Mutating a nanobody against a YlxR domain-containing protein

The target was a YlxR domain-containing protein from an Actinomycetes bacterium: MPIPIRSCIACRKRENYSELLRVVRVGNQVLPDEDHRKFGRGAWLHRNCFDLAKERRSFQRAFRTDESLSMEPLEKFLNN

The starting nanobody, numbered sequentially along its chain, was: QVQLVESGGGLVQAGASLRLSCAASGSTSGIDIEEAGWYRQAPGKQRELVAAIDTDTGIANYADSVKGRFTISRDRAKNMVYLQMNSLKPEDTAVYYCNFDFDLDGRDYDSWGQGTQVTVSS

Structure prediction before any mutation:
Amino acid sequence: MPIPIRSCIACRKRENYSELLRVVRVGNQVLPDEDHRKFGRGAWLHRNCFDLAKERRSFQRAFRTDESLSMEPLEKFLNN
Amino acid sequence: QVQLVESGGGLVQAGASLRLSCAASGSTSGIDIEEAGWYRQAPGKQRELVAAIDTDTGIANYADSVKGRFTISRDRAKNMVYLQMNSLKPEDTAVYYCNFDFDLDGRDYDSWGQGTQVTVSS
């Protein structure tokens, strides 16, 4: 099986998807999705690009929304 | 430049099945479709995601209201995405839209179709 290539939403580098974390939007929250099975359209992020993604509003751009999004669930996951 | 065309809608009775198709047309050369989704919009309601699929891996996810009844699938060679809808209910009545996320020359794009009507009568 060819390995999918995806872009990190923050730094825009294209990587083997195994190097990235899938995240989904649920309501106004951004959730991590390690097994790629959470309901929603996905975005992809290097684990170490979380602060860059916040700085660049990468989550809002990826989910095509001007609404405020809570990254608290994702932040807790990444700091665990 | 990329146009999506949904087909397969119609008027059916509750309990019936329908298979929706979504085809990409236009300038599809060099396009890498990464994910696709089916959405629906009933009159007076917001458009809602029904199912999504990673077109590379085939991993799919579904809204709770359709789990076990609907199946999203793809044919990568033909740039086609399908929604098999079984055990249809009147609550499934909506216009169904497909959406593709794709990469072209390292940039992310998406595209929408015009929709196909599904009407389920009791």

All structures and effects on binding described here were predicted by computation, and none was measured.

The first candidate carried D54F in CDR2, where the starting design, serving as the reference, had a salt bridge to target R6. Predicted binding was much weaker, and no reliable complex emerged. Phenylalanine cannot pair with arginine as a carboxylate does, which probably contributed.

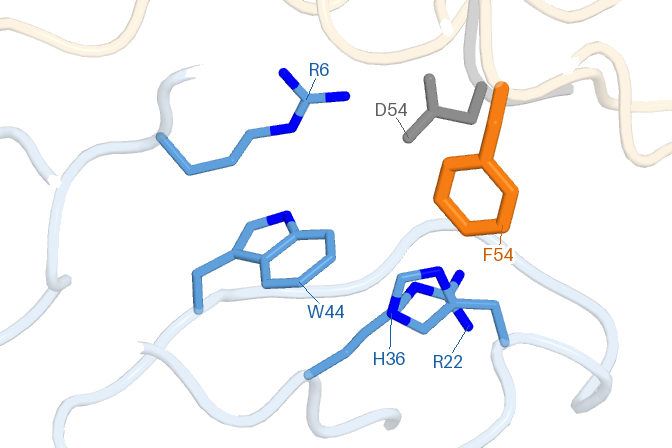
D54F is shown with target R6, R22, H36 and W44, with the old side chain gray, the new one orange and target residues blue. Throughout, dashed lines are the polar contacts of just the one model drawn; some don't hold up in repeat predictions, and the text doesn't count them.

The next candidate combined E34D in CDR1 with A52Y in CDR2. E34 had formed a salt bridge with target R14, and met target R6 through packing and a backbone hydrogen bond; A52 only grazed target G40 and R41. The pair scored far below the reference, with no dependable binding pose. Either the shorter acid or the bulky ring could have been responsible.

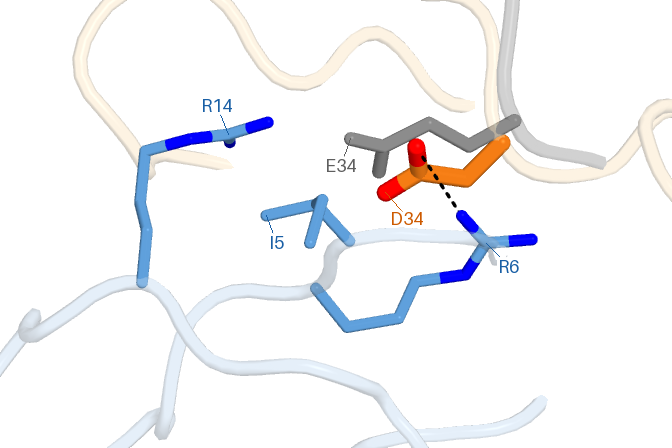
E34D is shown with target I5, R6 and R14.

F100Y added a hydroxyl to a CDR3 residue that scarcely reached target R41. The mutation was computed to be unfavorable. Y100 remained just as peripheral, but binder D108 lost its salt bridge to target R12, suggesting an indirect effect on the loop.

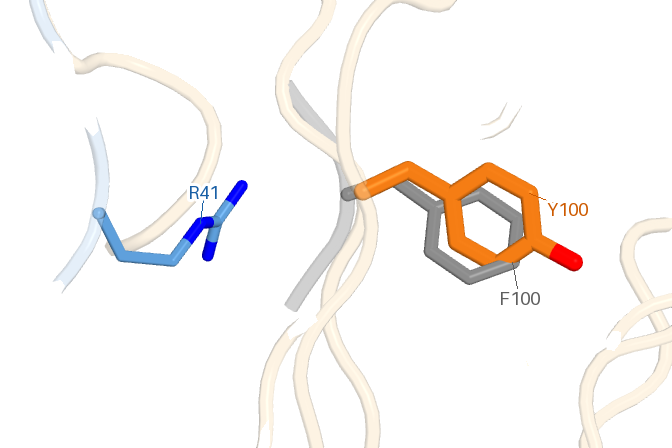
F100Y is shown with target R41.

D56W in CDR2 was paired with N99Q in CDR3. D56 had packed against target P4 and formed a salt bridge with R6, while N99 hydrogen-bonded to target R41. Together they were predicted to diminish binding. W56 lay against target P2 and P4, Q99 hardly met R41, and binder D110 gained a salt bridge to R41. These gains apparently did not repay the lost polar contacts.

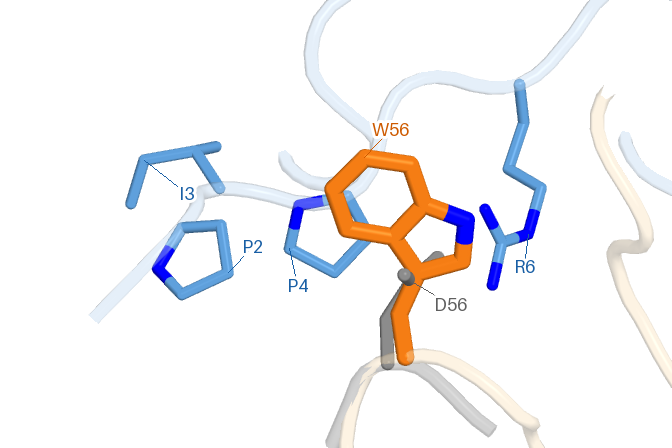
D56W is shown with target P2, I3, P4 and R6.

D108Y and D110S removed CDR3 acids that had formed salt bridges with target R12 and R64, respectively; D110 also packed against R64. This candidate scored below the reference. Y108 rested on R12 and S110 hydrogen-bonded to R64, so both arginines kept partners, but neutral ones probably served less well overall.

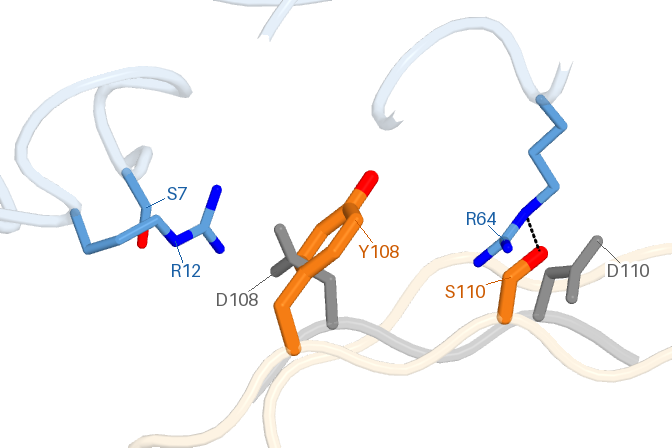
D108Y and D110S are shown with target S7, R12 and R64.

A52R and D54E lengthened both the alanine beside target G40 and R41 and the acid paired with target R6. Predicted binding was weaker. R52 packed against G40 and R41, bringing like charges together. E54 turned to target R22 for a salt bridge, hydrogen-bonded to H36 and packed against H36 and W44. Binder D103 and D110 gained contacts with target S7 and R41, respectively, but binder E34 lost its backbone hydrogen bond to R6. Repulsion and the loosened hold on R6 were both plausible causes.

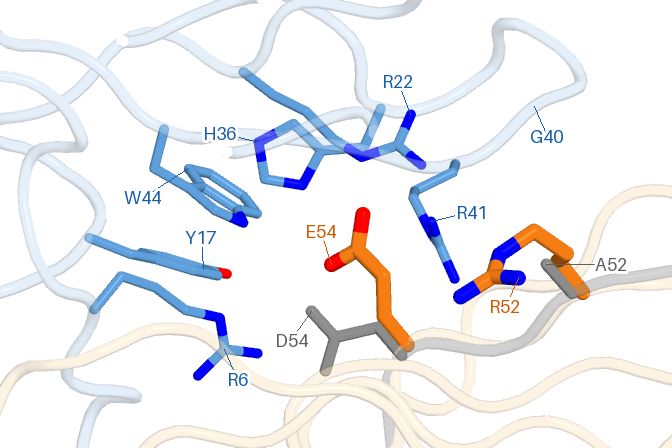
D54E and A52R are shown with target R6, Y17, R22, H36, G40, R41 and W44.

D56F alone replaced the aspartate that contacted target P4 and R6. It was computed to be strongly unfavorable, and the complex could not be modelled with confidence. Loss of the salt bridge was a likely factor, though it did not explain why the earlier tryptophan candidate had suffered less.

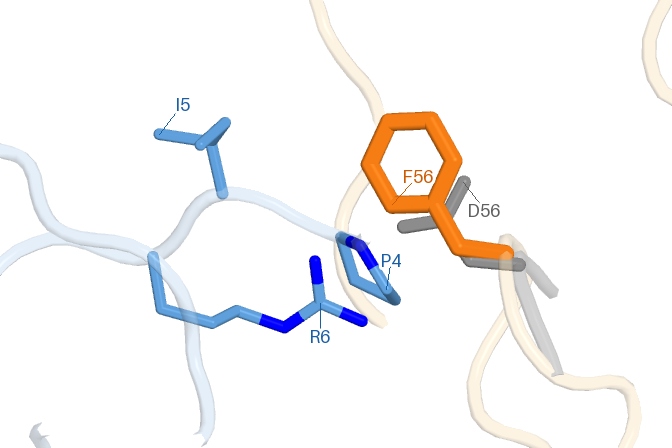
D56F is shown with target P4, I5 and R6.

D103L put a hydrophobic residue in place of a CDR3 acid that formed a salt bridge with target R14. The mutation was predicted to boost binding, and this candidate became the reference. L103 packed against R14. Arginine offers a nonpolar stem as well as a charged tip, and with binder E34 already supplying a countercharge, packing may have been the more useful role here.

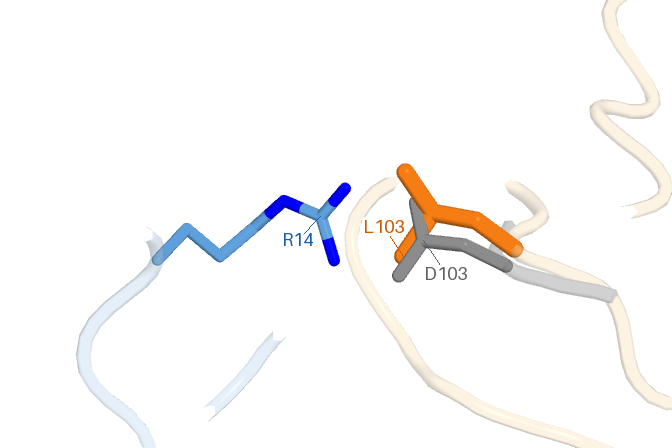
D103L is shown with target R14.

G37W in CDR1 and F100E in CDR3 changed residues that only brushed target R41. The candidate scored far below the reference and yielded no trustworthy pose. Inserting a large ring or replacing an aromatic residue with a charge might have disturbed the nanobody's own packing.

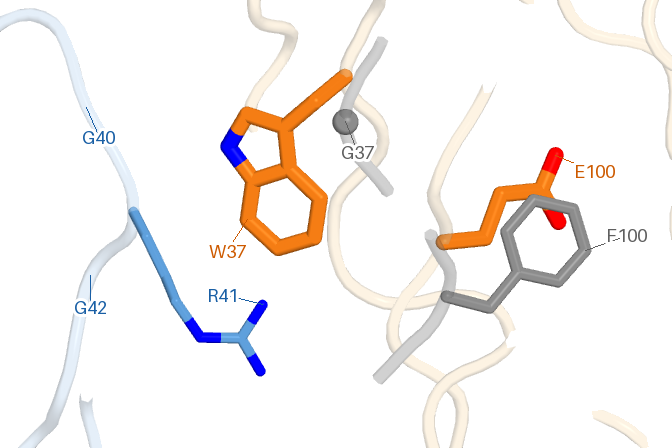
G37W and F100E are shown with target G40, R41 and G42.

A36I enlarged a CDR1 residue at the fringe of target R41, while D110N neutralized the acid that packed and paired with target R64. Predicted binding was much weaker, with the pose left uncertain. Crowding at position 36, the missing charge, or both could have accounted for this.

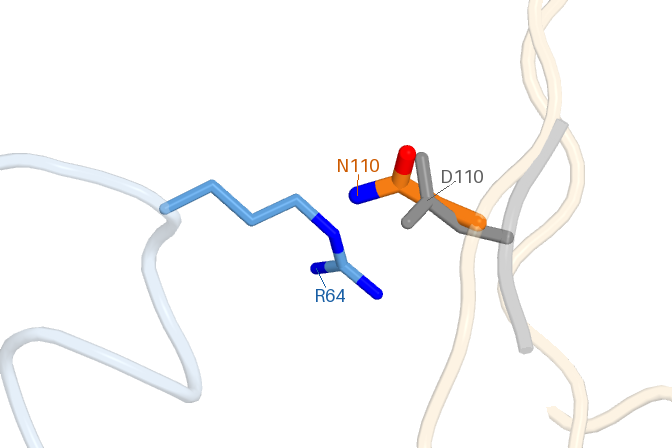
D110N is shown with target R64, with the variant laid onto the earlier design's pose.

A36V, at the same lightly contacting position, came with D101G, which removed a CDR3 acid bridging target R41 and R64. The combination was computed to be highly unfavorable and gave no reliable complex. Losing that bridge was a plausible cause, but the branched residue at position 36 remained a suspect too.

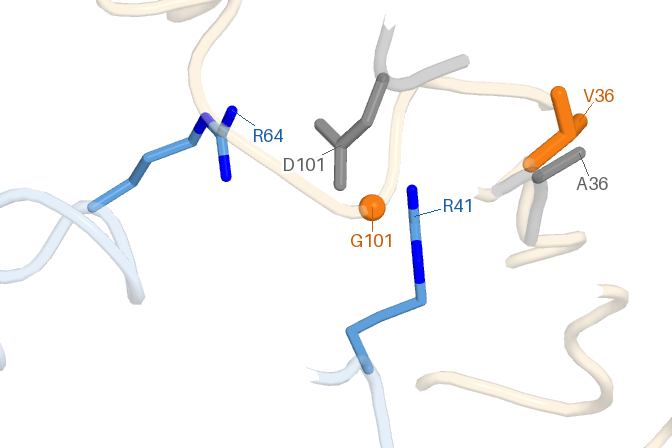
D101G and A36V are shown with target R41 and R64, with the variant laid onto the earlier design's pose.

D54Y and D101V replaced the acids paired with target R6 and with target R41 and R64, respectively. They were predicted to diminish binding sharply, and no convincing pose was found. As with D54F, an aromatic ring could not supply the charge, though the contributions of the two mutations could not be separated.

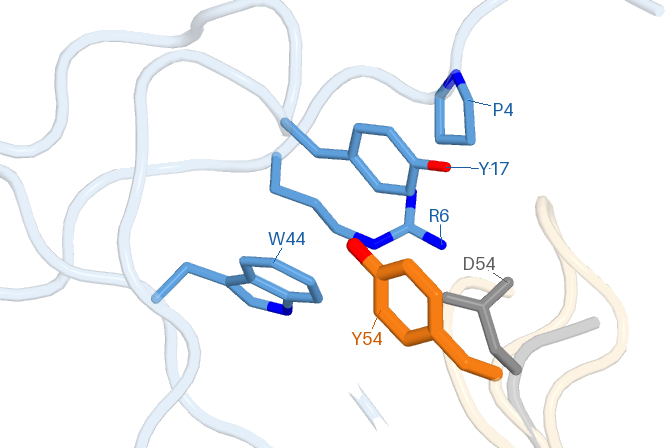
D54Y is shown with target P4, R6, Y17 and W44, with the variant laid onto the earlier design's pose.

D56G removed the side chain contacting target P4 and R6, and R107G removed a CDR3 side chain with no persistent target contact. This candidate scored far below the reference, its placement unresolved. The R6 salt bridge was again forfeited, and the glycines may also have made the loops too flexible.

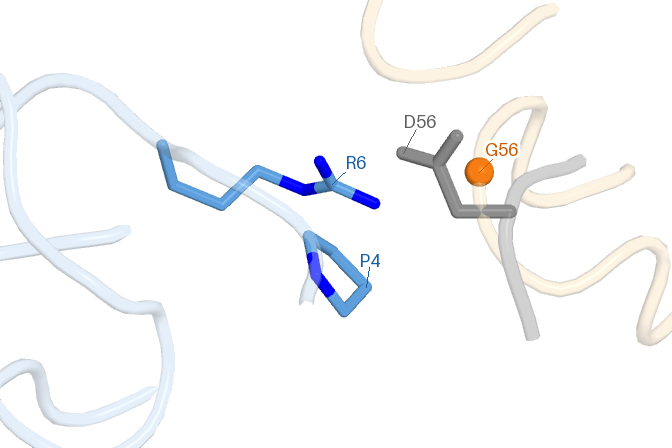
D56G is shown with target P4 and R6.

T28I altered a CDR1 residue that made no lasting contact with the target. Predicted binding was much weaker. I28 also stayed clear, and the only gain was a backbone hydrogen bond between binder E35 and target R41, already seen in the starting design. The contacts did not explain the decline.

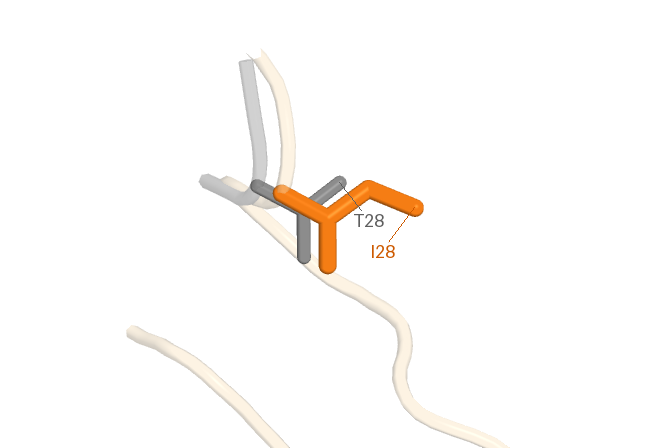
T28I is shown, with no target residue close enough to be drawn.

A52Q placed a neutral amide where alanine had grazed target G40 and R41. The candidate scored about level with the reference, which was retained. Q52 hydrogen-bonded to target R22, and binder I59 and N61 gained contacts around target H36 and R37. However, binder E35 lost its salt bridge and packing with R41, and binder Y39 its hydrogen bond to that residue. Gains and losses seemed to cancel.

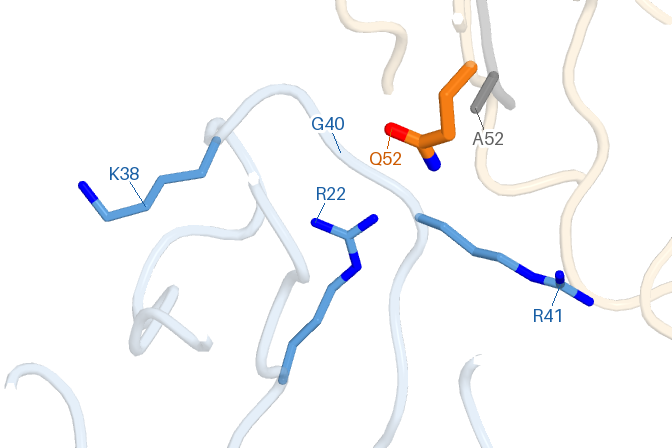
A52Q is shown with target R22, K38, G40 and R41.

D32S removed a CDR1 charge that had no steady partner on the target. It was computed to be favorable and joined D103L in the reference. S32 found no partner either, so the contacts offered no explanation; an effect on loop shape was one possibility.

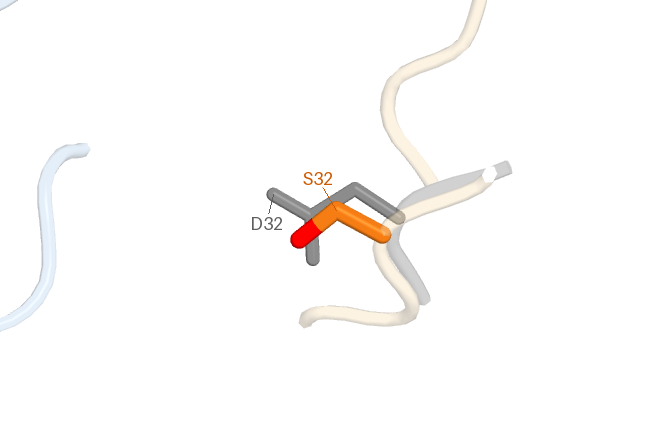
D32S is shown, with no target residue close enough to be drawn.

N99Q, now on its own, lengthened the amide that hydrogen-bonded to target R41. The mutation was predicted to diminish binding. Q99 made only glancing contact, binder E35 stopped packing against R41, and binder N61 lost its hydrogen bond to the backbone of target K38. The extra methylene probably misplaced the amide and unsettled the nearby contacts.

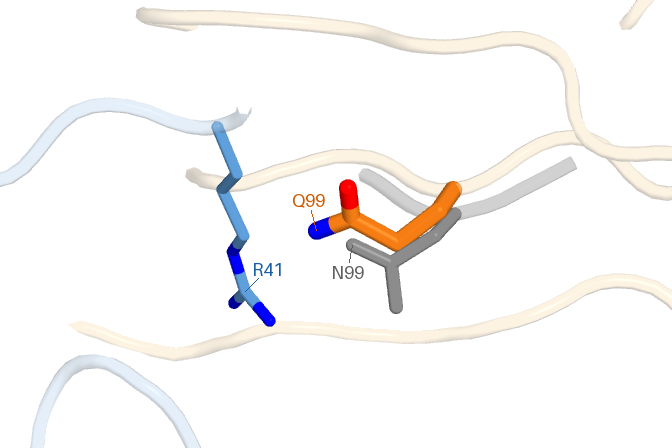
N99Q is shown with target R41.

I31V shortened a CDR1 residue with no regular target contact, and L103Y replaced the leucine lying against target R14. Predicted binding was stronger, and both mutations entered the reference. V31 remained out of contact, while Y103 packed against R14. An aromatic ring can stack against arginine, which may have helped, but neither mutation was tested alone.

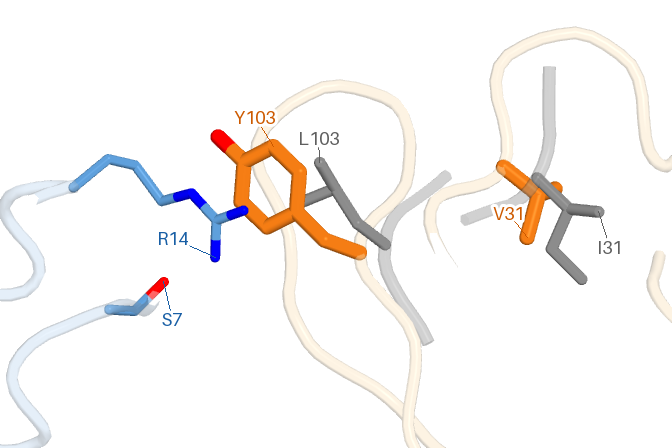
L103Y and I31V are shown with target S7 and R14.

The best design overall thus carried I31V, D32S and D103Y relative to the start. It scored far above the starting design and had a confidently modelled interface. Its sequence was: QVQLVESGGGLVQAGASLRLSCAASGSTSGVSIEEAGWYRQAPGKQRELVAAIDTDTGIANYADSVKGRFTISRDRAKNMVYLQMNSLKPEDTAVYYCNFDFYLDGRDYDSWGQGTQVTVSS

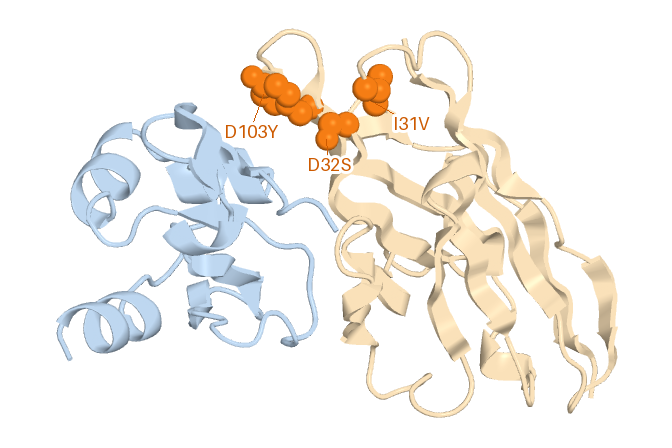
The final complex is shown with the target pale blue, the binder pale orange and the side chains that differ from the start as orange spheres.

The predictions favored an acidic binder surface matched to the target's arginines. Binder D54 and D56 paired with target R6, E34 with R14, E35 with R22 and R41, D101 with R41 and R64, and D110 with R64. In the best design, binder D108 paired with target R12 and R14 and hydrogen-bonded to S7. Target R41 also took hydrogen bonds from binder Y39 and N99, with asparagine preferred to glutamine at 99. Position 103 was the exception among the acids, as leucine or tyrosine packing against target R14 was favored there. Binder L49, N61 and A63 covered the target loop from K38 to R41, although mutations did not probe their roles.

The predictions argued against replacing the acids facing target R6, R12, R41 and R64, although much of that evidence came from paired mutations. Candidates with larger residues at binder positions 36 and 37, or tyrosine or arginine at 52, also scored lower, always alongside another change. Phenylalanine was preferred at binder position 100, and outside the contact surface the models favored keeping threonine at 28 and placing serine at 32.